# Side-chain replacements in an antibody Fv designed against a four helix bundle protein

The target is a four helix bundle protein from Saprospirales.

Target sequence: MNPDSIERLKNRFKIWAVETIKFARNLPRDEEYMILRKQMIRSASGGAANYRAACRSKSDRDFINKLKIVEEEIDETMFWIEMIDMLRDEERYKNESVYREANELLSITIASIITTRKRLARLPS

Starting Fv, with heavy and light chains each numbered sequentially: VH: EVQLVQSGAEVKKPGESLKISCKGSGYDFDSLVMGWVRQMPGEGLEWLGIILPFDDETKYSPSFQGQVTISVDKSINTAYLHWSSLKASDTAMYFCARSMFFGVSGSGWYFTFGPWGQGTLVTVSS VL: EIQMTQSPSTLSASVGDRVTITCRASQSVKYVTAWYQQKPGKAPKLLIYKTDFKMSGVPSRFSASGSGTEFTLTISGLQPDDFATYYCQQGDDLLVAFGQGTKVEIK

Predicted starting complex, target first:
């Protein structure tokens, strides 16, 4: 993998996590939104931190396992945003840049898993 | 936003080689997943293959394995579709498109195409 | 390998009509479908992915559903801009299959 590409992607995840925190700060202060805010911040931060940890993995198998955690954290962040839209019976928050970026990072994470699985399948045992 | 600009139309004879290009901008090209789709005159869409990011690993449609080569030059943010020896049956419109992956239930994945390049018409005739 | 069959191949309709396009997989798929619109001389445009998720800017008159082997695209209240060819797409892991297309024409 290209080291420069890895560093750019780590930074992209970090930026996305920070933007998600900023997004969460602006949610309504009602108790249900404060609960979702907390969950959203945890999962977005977890996604970025786990991607960084995946880049230090010991093997392709370890990398895949860690990327599956990243995949779950991104999907969970998207789920919290979808719940907010359902609470207001609108699609306002799914149109936000943090949701679109989450979808992009999810796609890249899946593609990285696929690429690594193909590489692992080619290696002699 | 991703923008894809393809090379211009080509008129070739059977047996000639050809390389058509798709230049991407507005995105980090190293993480961009690119695919190629063929459309023969008056017909539908046929998937040719994709190039996966980072390793530049390719996955070809079984129908096109060995008939065309997909490659990338990351230094100029460009993907290629290459024929070593064209046939008349290669006459078609060729689109590049960004591929995007989605997780589905279980451990499965699928992908879609968009945005698309404007298309490159390749005409192969004697 | 999954084969996708669309019906009908051609559909004649008037502005305001409700039209339904069906896409059938040769075997039960574990995944979802996507739908594309293509106008003559243009690249296809992704309308719907994950079976029923609409792309940004797709009009509310478009909807889709399905599971197993059968998937549908519905246009409620057909507009002049909707006369085009429509393709369904399935994938199973890294394999992609398009339907043969459905041309929606002015009656």

All structures and effects described here are predictions from a structural model, plausible but not verified by experiment.

## 1. Heavy F54G + M100Q

The predicted effect of heavy F54G + M100Q on binding is negative. Heavy F54 lies against target M1, I108 and S112, whereas glycine only grazes M1. Heavy M100 rests on target N103, E104 and S107, which glutamine meets only loosely. Reduced packing is the likely cause, although the contributions of the two replacements cannot be separated.

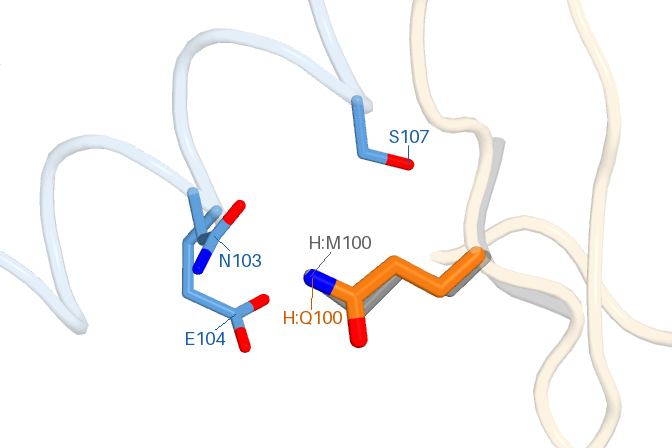
Heavy M100Q beside target N103, E104 and S107, with the old side chain in gray, the new one in orange and target residues in blue. In every panel, a dashed line is a polar contact in that particular model; some don't hold up in repeat predictions, and the text doesn't count them.

## 2. Heavy R98N

Computationally, the variant carrying heavy R98N binds less favorably than the parent sequence. Heavy R98 forms a salt bridge with target E104, while the shorter, neutral asparagine makes no lasting contact. The pose shifts, and heavy D28 pairs with target R12 but also approaches the like-charged E104. This target glutamate appears to favor a positive partner.

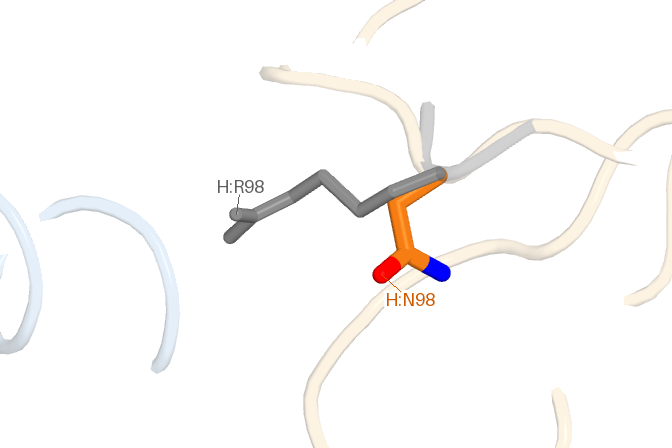
Heavy R98N, with the old binder superposed on the new pose and no target residue near enough to be drawn.

## 3. Heavy S99V

The heavy S99V replacement is predicted to enhance affinity for the target. The serine has no persistent contact, and valine merely brushes target S107, so direct contact explains little. Light F53 gains packing against target E82, which suggests an indirect effect on how the loops sit. This variant becomes the parent sequence.

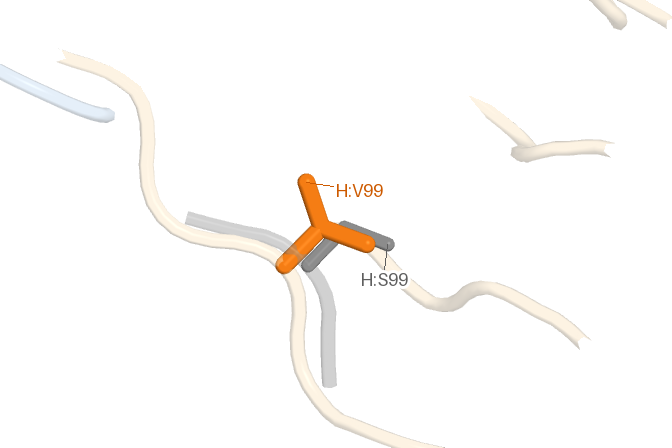
Heavy S99V, with no target residue within drawing distance.

## 4. Heavy F102L + light F53I

The modelled effect of heavy F102L + light F53I on binding is strongly negative. Heavy position 102 makes only marginal contact with either side chain. Light F53 lies against target E82 and K94, and isoleucine retains neither contact. Losing that aromatic surface may account for the decline, but a structural role for heavy F102 is also possible.

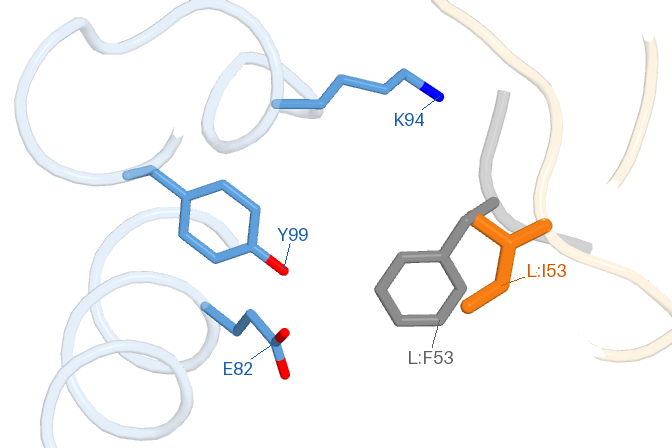
Light F53I with target E82, K94 and Y99.

## 5. Heavy Y27F + D30Y + L52E

The variant carrying heavy Y27F + D30Y + L52E is computed to bind far less favorably than the parent sequence. Heavy Y27F removes the hydrogen bonds to target R12 and E104. Heavy D30Y gives up a salt bridge with target R8 and a hydrogen bond to S5. Heavy E52 loses the leucine's packing against target I114 and forms no salt bridge with nearby K118. Any of these losses could contribute.

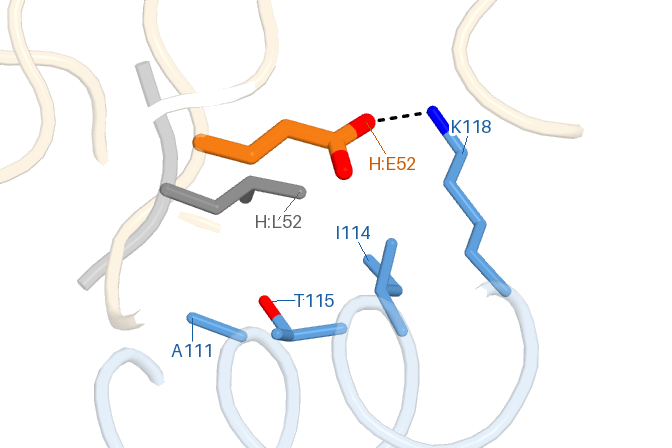
Heavy L52E with target A111, I114, T115 and K118.

## 6. Heavy L52D

The heavy L52D replacement greatly reduces predicted affinity for the target. Leucine covers target I114, whereas aspartate only skims A111 and T115. Heavy P53 also leaves target A111, and heavy D55 loses its salt bridge with target R119. In this parent sequence, the carboxylate seems to sacrifice a hydrophobic contact without finding a polar partner.

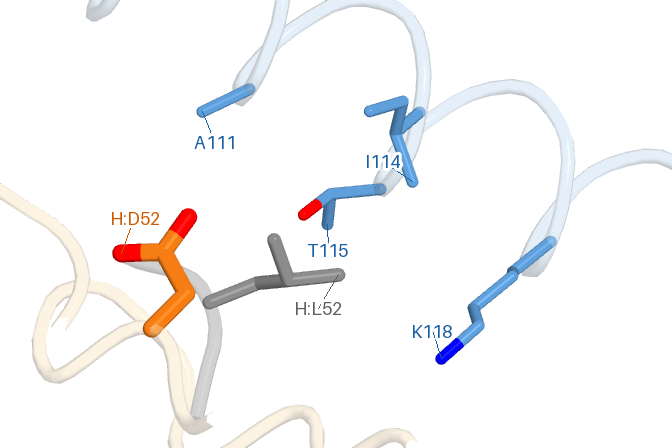
Heavy L52D with target A111, I114, T115 and K118.

## 7. Heavy L52H

The expected effect of heavy L52H on binding is negative. Histidine settles against target A111, S112 and T115 and hydrogen bonds to T115, but it abandons I114. Heavy P53 again loses target A111. The new contacts apparently do not compensate for the nonpolar packing they displace.

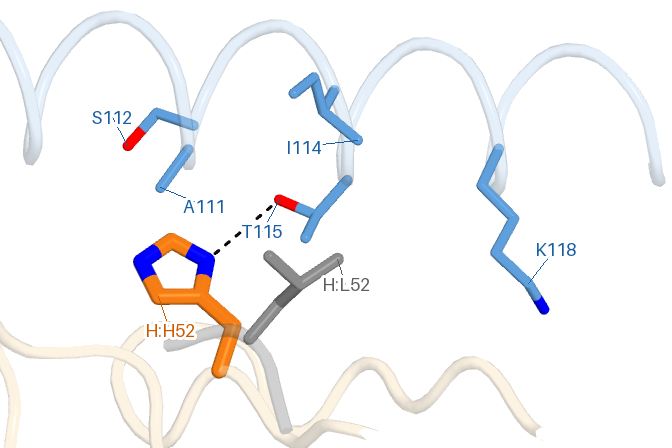
Heavy L52H with target A111, S112, I114, T115 and K118.

## 8. Heavy P53N + F54I

Computationally, the Fv carrying heavy P53N + F54I binds less well than the parent sequence. Asparagine does not maintain the proline's contact with target A111. Heavy F54 spans target M1, L9, I108 and S112, of which isoleucine keeps only M1. Heavy L52 picks up target A111 and T115, but this probably fails to offset the packing lost by its neighbors.

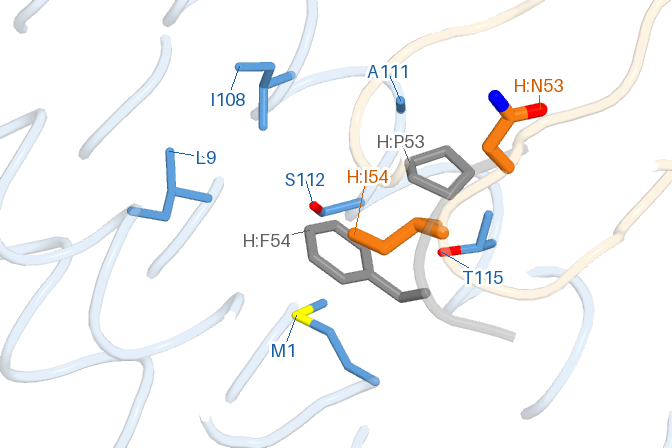
Heavy P53N + F54I with target M1, L9, I108, A111 and S112.

## 9. Heavy D28E + L52S + W109Y

Together, heavy D28E + L52S + W109Y are predicted to reduce affinity for the target. Heavy E28 keeps the negative charge but loses the salt bridge with target R8. Heavy S52 trades packing against target I114 for a hydrogen bond to T115. Heavy Y109 preserves most of the tryptophan's contacts and adds a hydrogen bond to target K68, but no longer rests on R117. The decline cannot be assigned to one replacement.

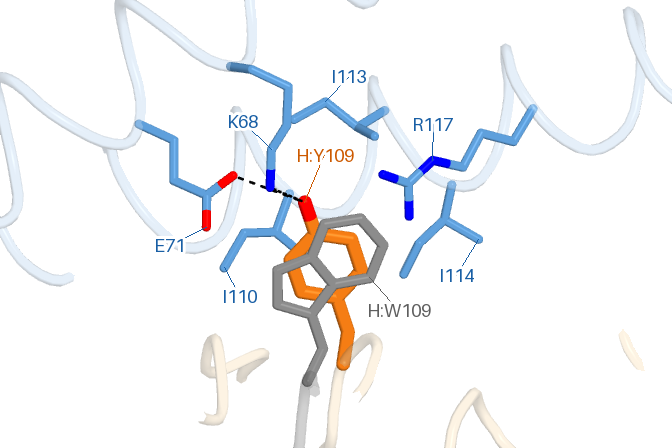
Heavy W109Y with target K68, E71, I110, I113, I114 and R117.

## 10. Heavy L52N + heavy W109S + light F53I

The computed effect of heavy L52N + heavy W109S + light F53I on binding is negative. Heavy N52 engages target T115 in place of I114. Heavy W109 covers target I110, I113, I114 and R117, a surface that serine scarcely reaches, and light I53 disengages from target E82 and K94. Each replacement removes nonpolar contact area, which plausibly explains the result.

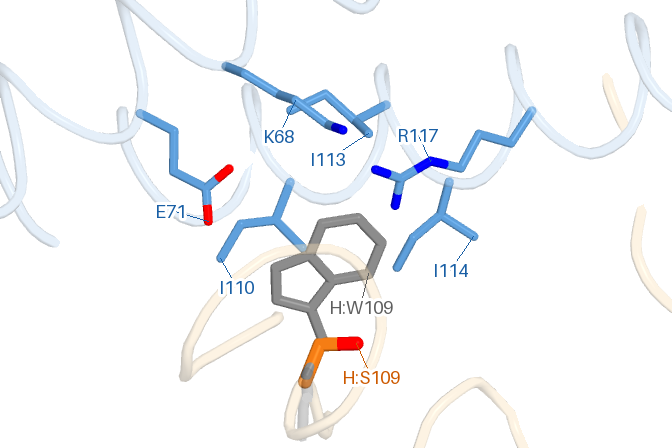
Heavy W109S with target K68, E71, I110, I113, I114 and R117.

## 11. Heavy W109L

The heavy W109L replacement lowers modelled affinity for the target. Leucine keeps the contact with target I114 but loses I110, I113 and R117, along with the hydrogen bond to E71. Hydrophobicity alone therefore seems insufficient here. The indole of tryptophan is broad enough to span successive helical turns and also supplies a hydrogen bond donor.

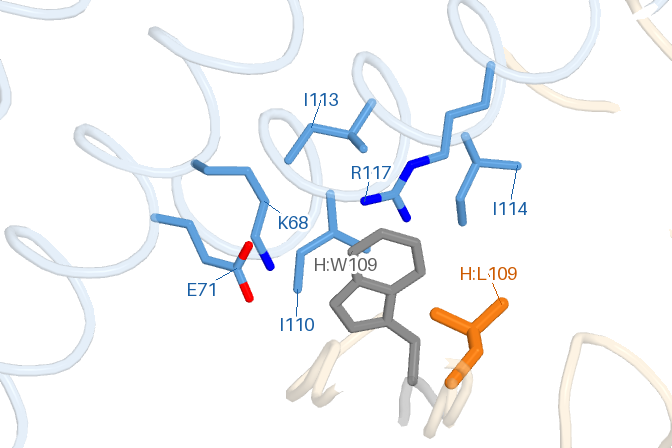
Heavy W109L with target K68, E71, I110, I113, I114 and R117.

## 12. Heavy V33F + L52D

Computationally, the variant carrying heavy V33F + L52D binds more favorably than the parent sequence. Heavy V33 hardly reaches target A111, whereas phenylalanine covers both A111 and I114. In a shifted pose, heavy D52 hydrogen bonds to target T115 and forms a salt bridge with K118.

Heavy L52D alone is strongly disfavored in variant 6, so the difference lies with V33F. The ring probably takes over the leucine's hydrophobic role and allows aspartate to reach polar partners. Both replacements enter the parent sequence.

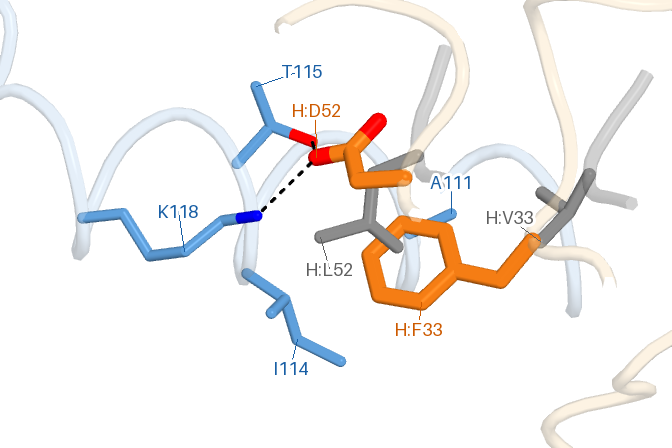
Heavy V33F + L52D with target A111, I114, T115 and K118.

## 13. Heavy F101I + G103E

The predicted effect of heavy F101I + G103E on binding is negative. Heavy I101 retains the backbone hydrogen bond to target S107 and the packing against I110 and A111, but loses I114. Heavy E103 places a negative charge beside target E71, where glycine makes only slight contact. Both reduced packing and charge repulsion may contribute.

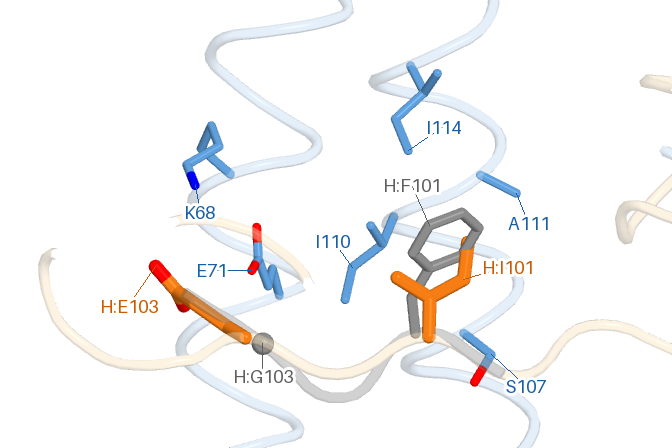
Heavy F101I + G103E with target E71, S107, I110, A111 and I114.

## 14. Heavy L32F + heavy F54A + light D92Y

The Fv carrying heavy L32F + heavy F54A + light D92Y is computed to bind better than the parent sequence. Heavy F32 keeps the leucine's contacts with target S107 and I108 and extends to E104. Heavy A54 gives up packing against target M1 and T115, while light position 92 has no stable contact before or after. The backbone of heavy S107 gains a hydrogen bond to target R117. The gains presumably outweigh the losses, though no replacement is tested alone. All three are carried forward.

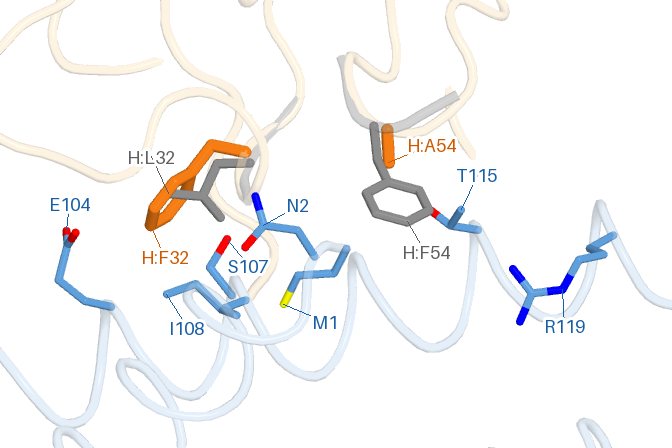
Heavy L32F + F54A with target M1, E104, S107, I108 and T115.

## 15. Heavy G103S + S107D

The heavy G103S + S107D replacements are about neutral with respect to predicted affinity. Heavy G103 only grazes target I110, whereas serine hydrogen bonds to E71 and lies against D75. Heavy D107, however, loses the backbone hydrogen bond to target R117. These changes may cancel, and the parent sequence is retained.

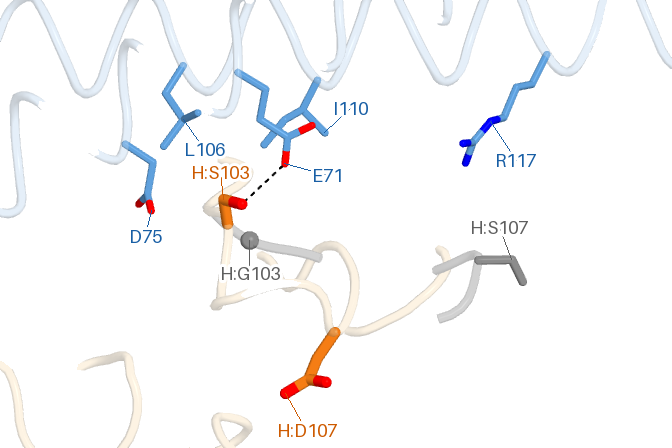
Heavy G103S + S107D with target E71, D75, I110 and R117.

## 16. Heavy S31A + heavy R98Q + light Y49E

The modelled effect of heavy S31A + heavy R98Q + light Y49E on binding is strongly negative. Heavy A31 preserves the contact with target I108, and light Y49E, in the framework, removes only a faint contact with target N103. Heavy Q98 loses the salt bridge with target E104, and heavy F32 also withdraws from that residue. Variant 2 points to the salt bridge as one likely cause, although the other replacements may deepen the loss.

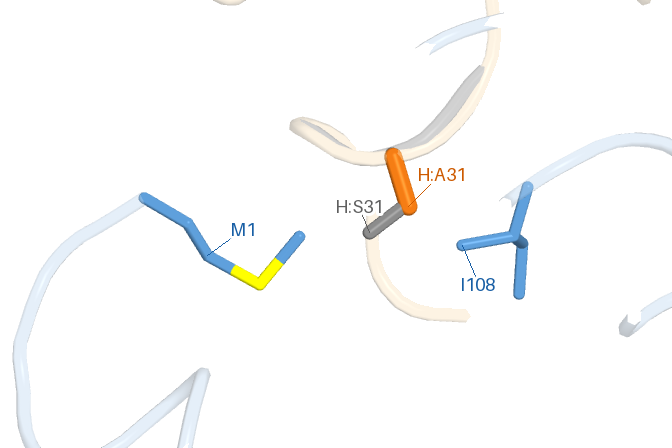
Heavy S31A with target M1 and I108.

## Final design and preferences of the target

The best design is variant 14, which carries heavy L32F + V33F + L52D + F54A + S99V and light D92Y. It is predicted to bind far better than the starting Fv, and its interface is modelled with confidence.

Final sequence: VH: EVQLVQSGAEVKKPGESLKISCKGSGYDFDSFFMGWVRQMPGEGLEWLGIIDPADDETKYSPSFQGQVTISVDKSINTAYLHWSSLKASDTAMYFCARVMFFGVSGSGWYFTFGPWGQGTLVTVSS VL: EIQMTQSPSTLSASVGDRVTITCRASQSVKYVTAWYQQKPGKAPKLLIYKTDFKMSGVPSRFSASGSGTEFTLTISGLQPDDFATYYCQQGYDLLVAFGQGTKVEIK

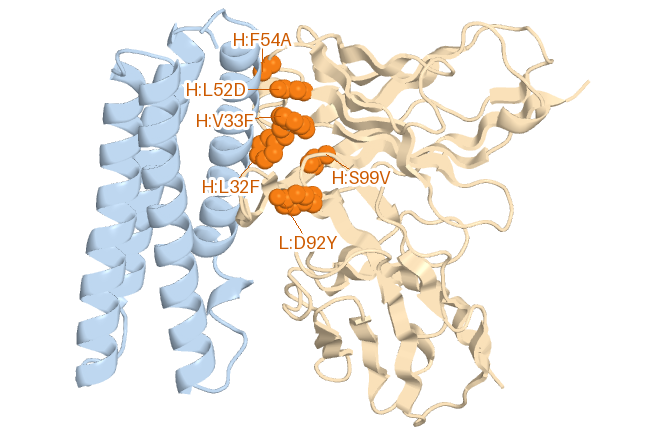
The final complex, with the target in pale blue, the binder in pale orange and side chains that differ from the start as orange spheres.

The predictions favor broad aromatic side chains over the target helix that presents I108, I110, A111, I113 and I114. Heavy F32, F33, F101 and W109 provide this cover, with the most direct evidence for F33 and W109. Heavy M100 adds packing at target E104 and S107, and light F53 occupies a separate patch formed by target E82, K94 and Y99. Valine is preferred to serine at heavy position 99, probably for indirect reasons.

Complementary charges are favored at both ends of the hydrophobic stretch. Heavy R98 pairs with target E104, while the acidic heavy D52, D55 and E57 meet the basic patch of target K118 and R122. Aspartate at heavy position 52 is favored only alongside F33, and every variant that makes this position polar without that ring fares worse.

The predictions also argue against neutralizing heavy R98 or shrinking heavy W109. With less certainty, because these replacements occur only in combination, they disfavor removing the ring of light F53 or heavy F101, or placing an acidic side chain next to target E71.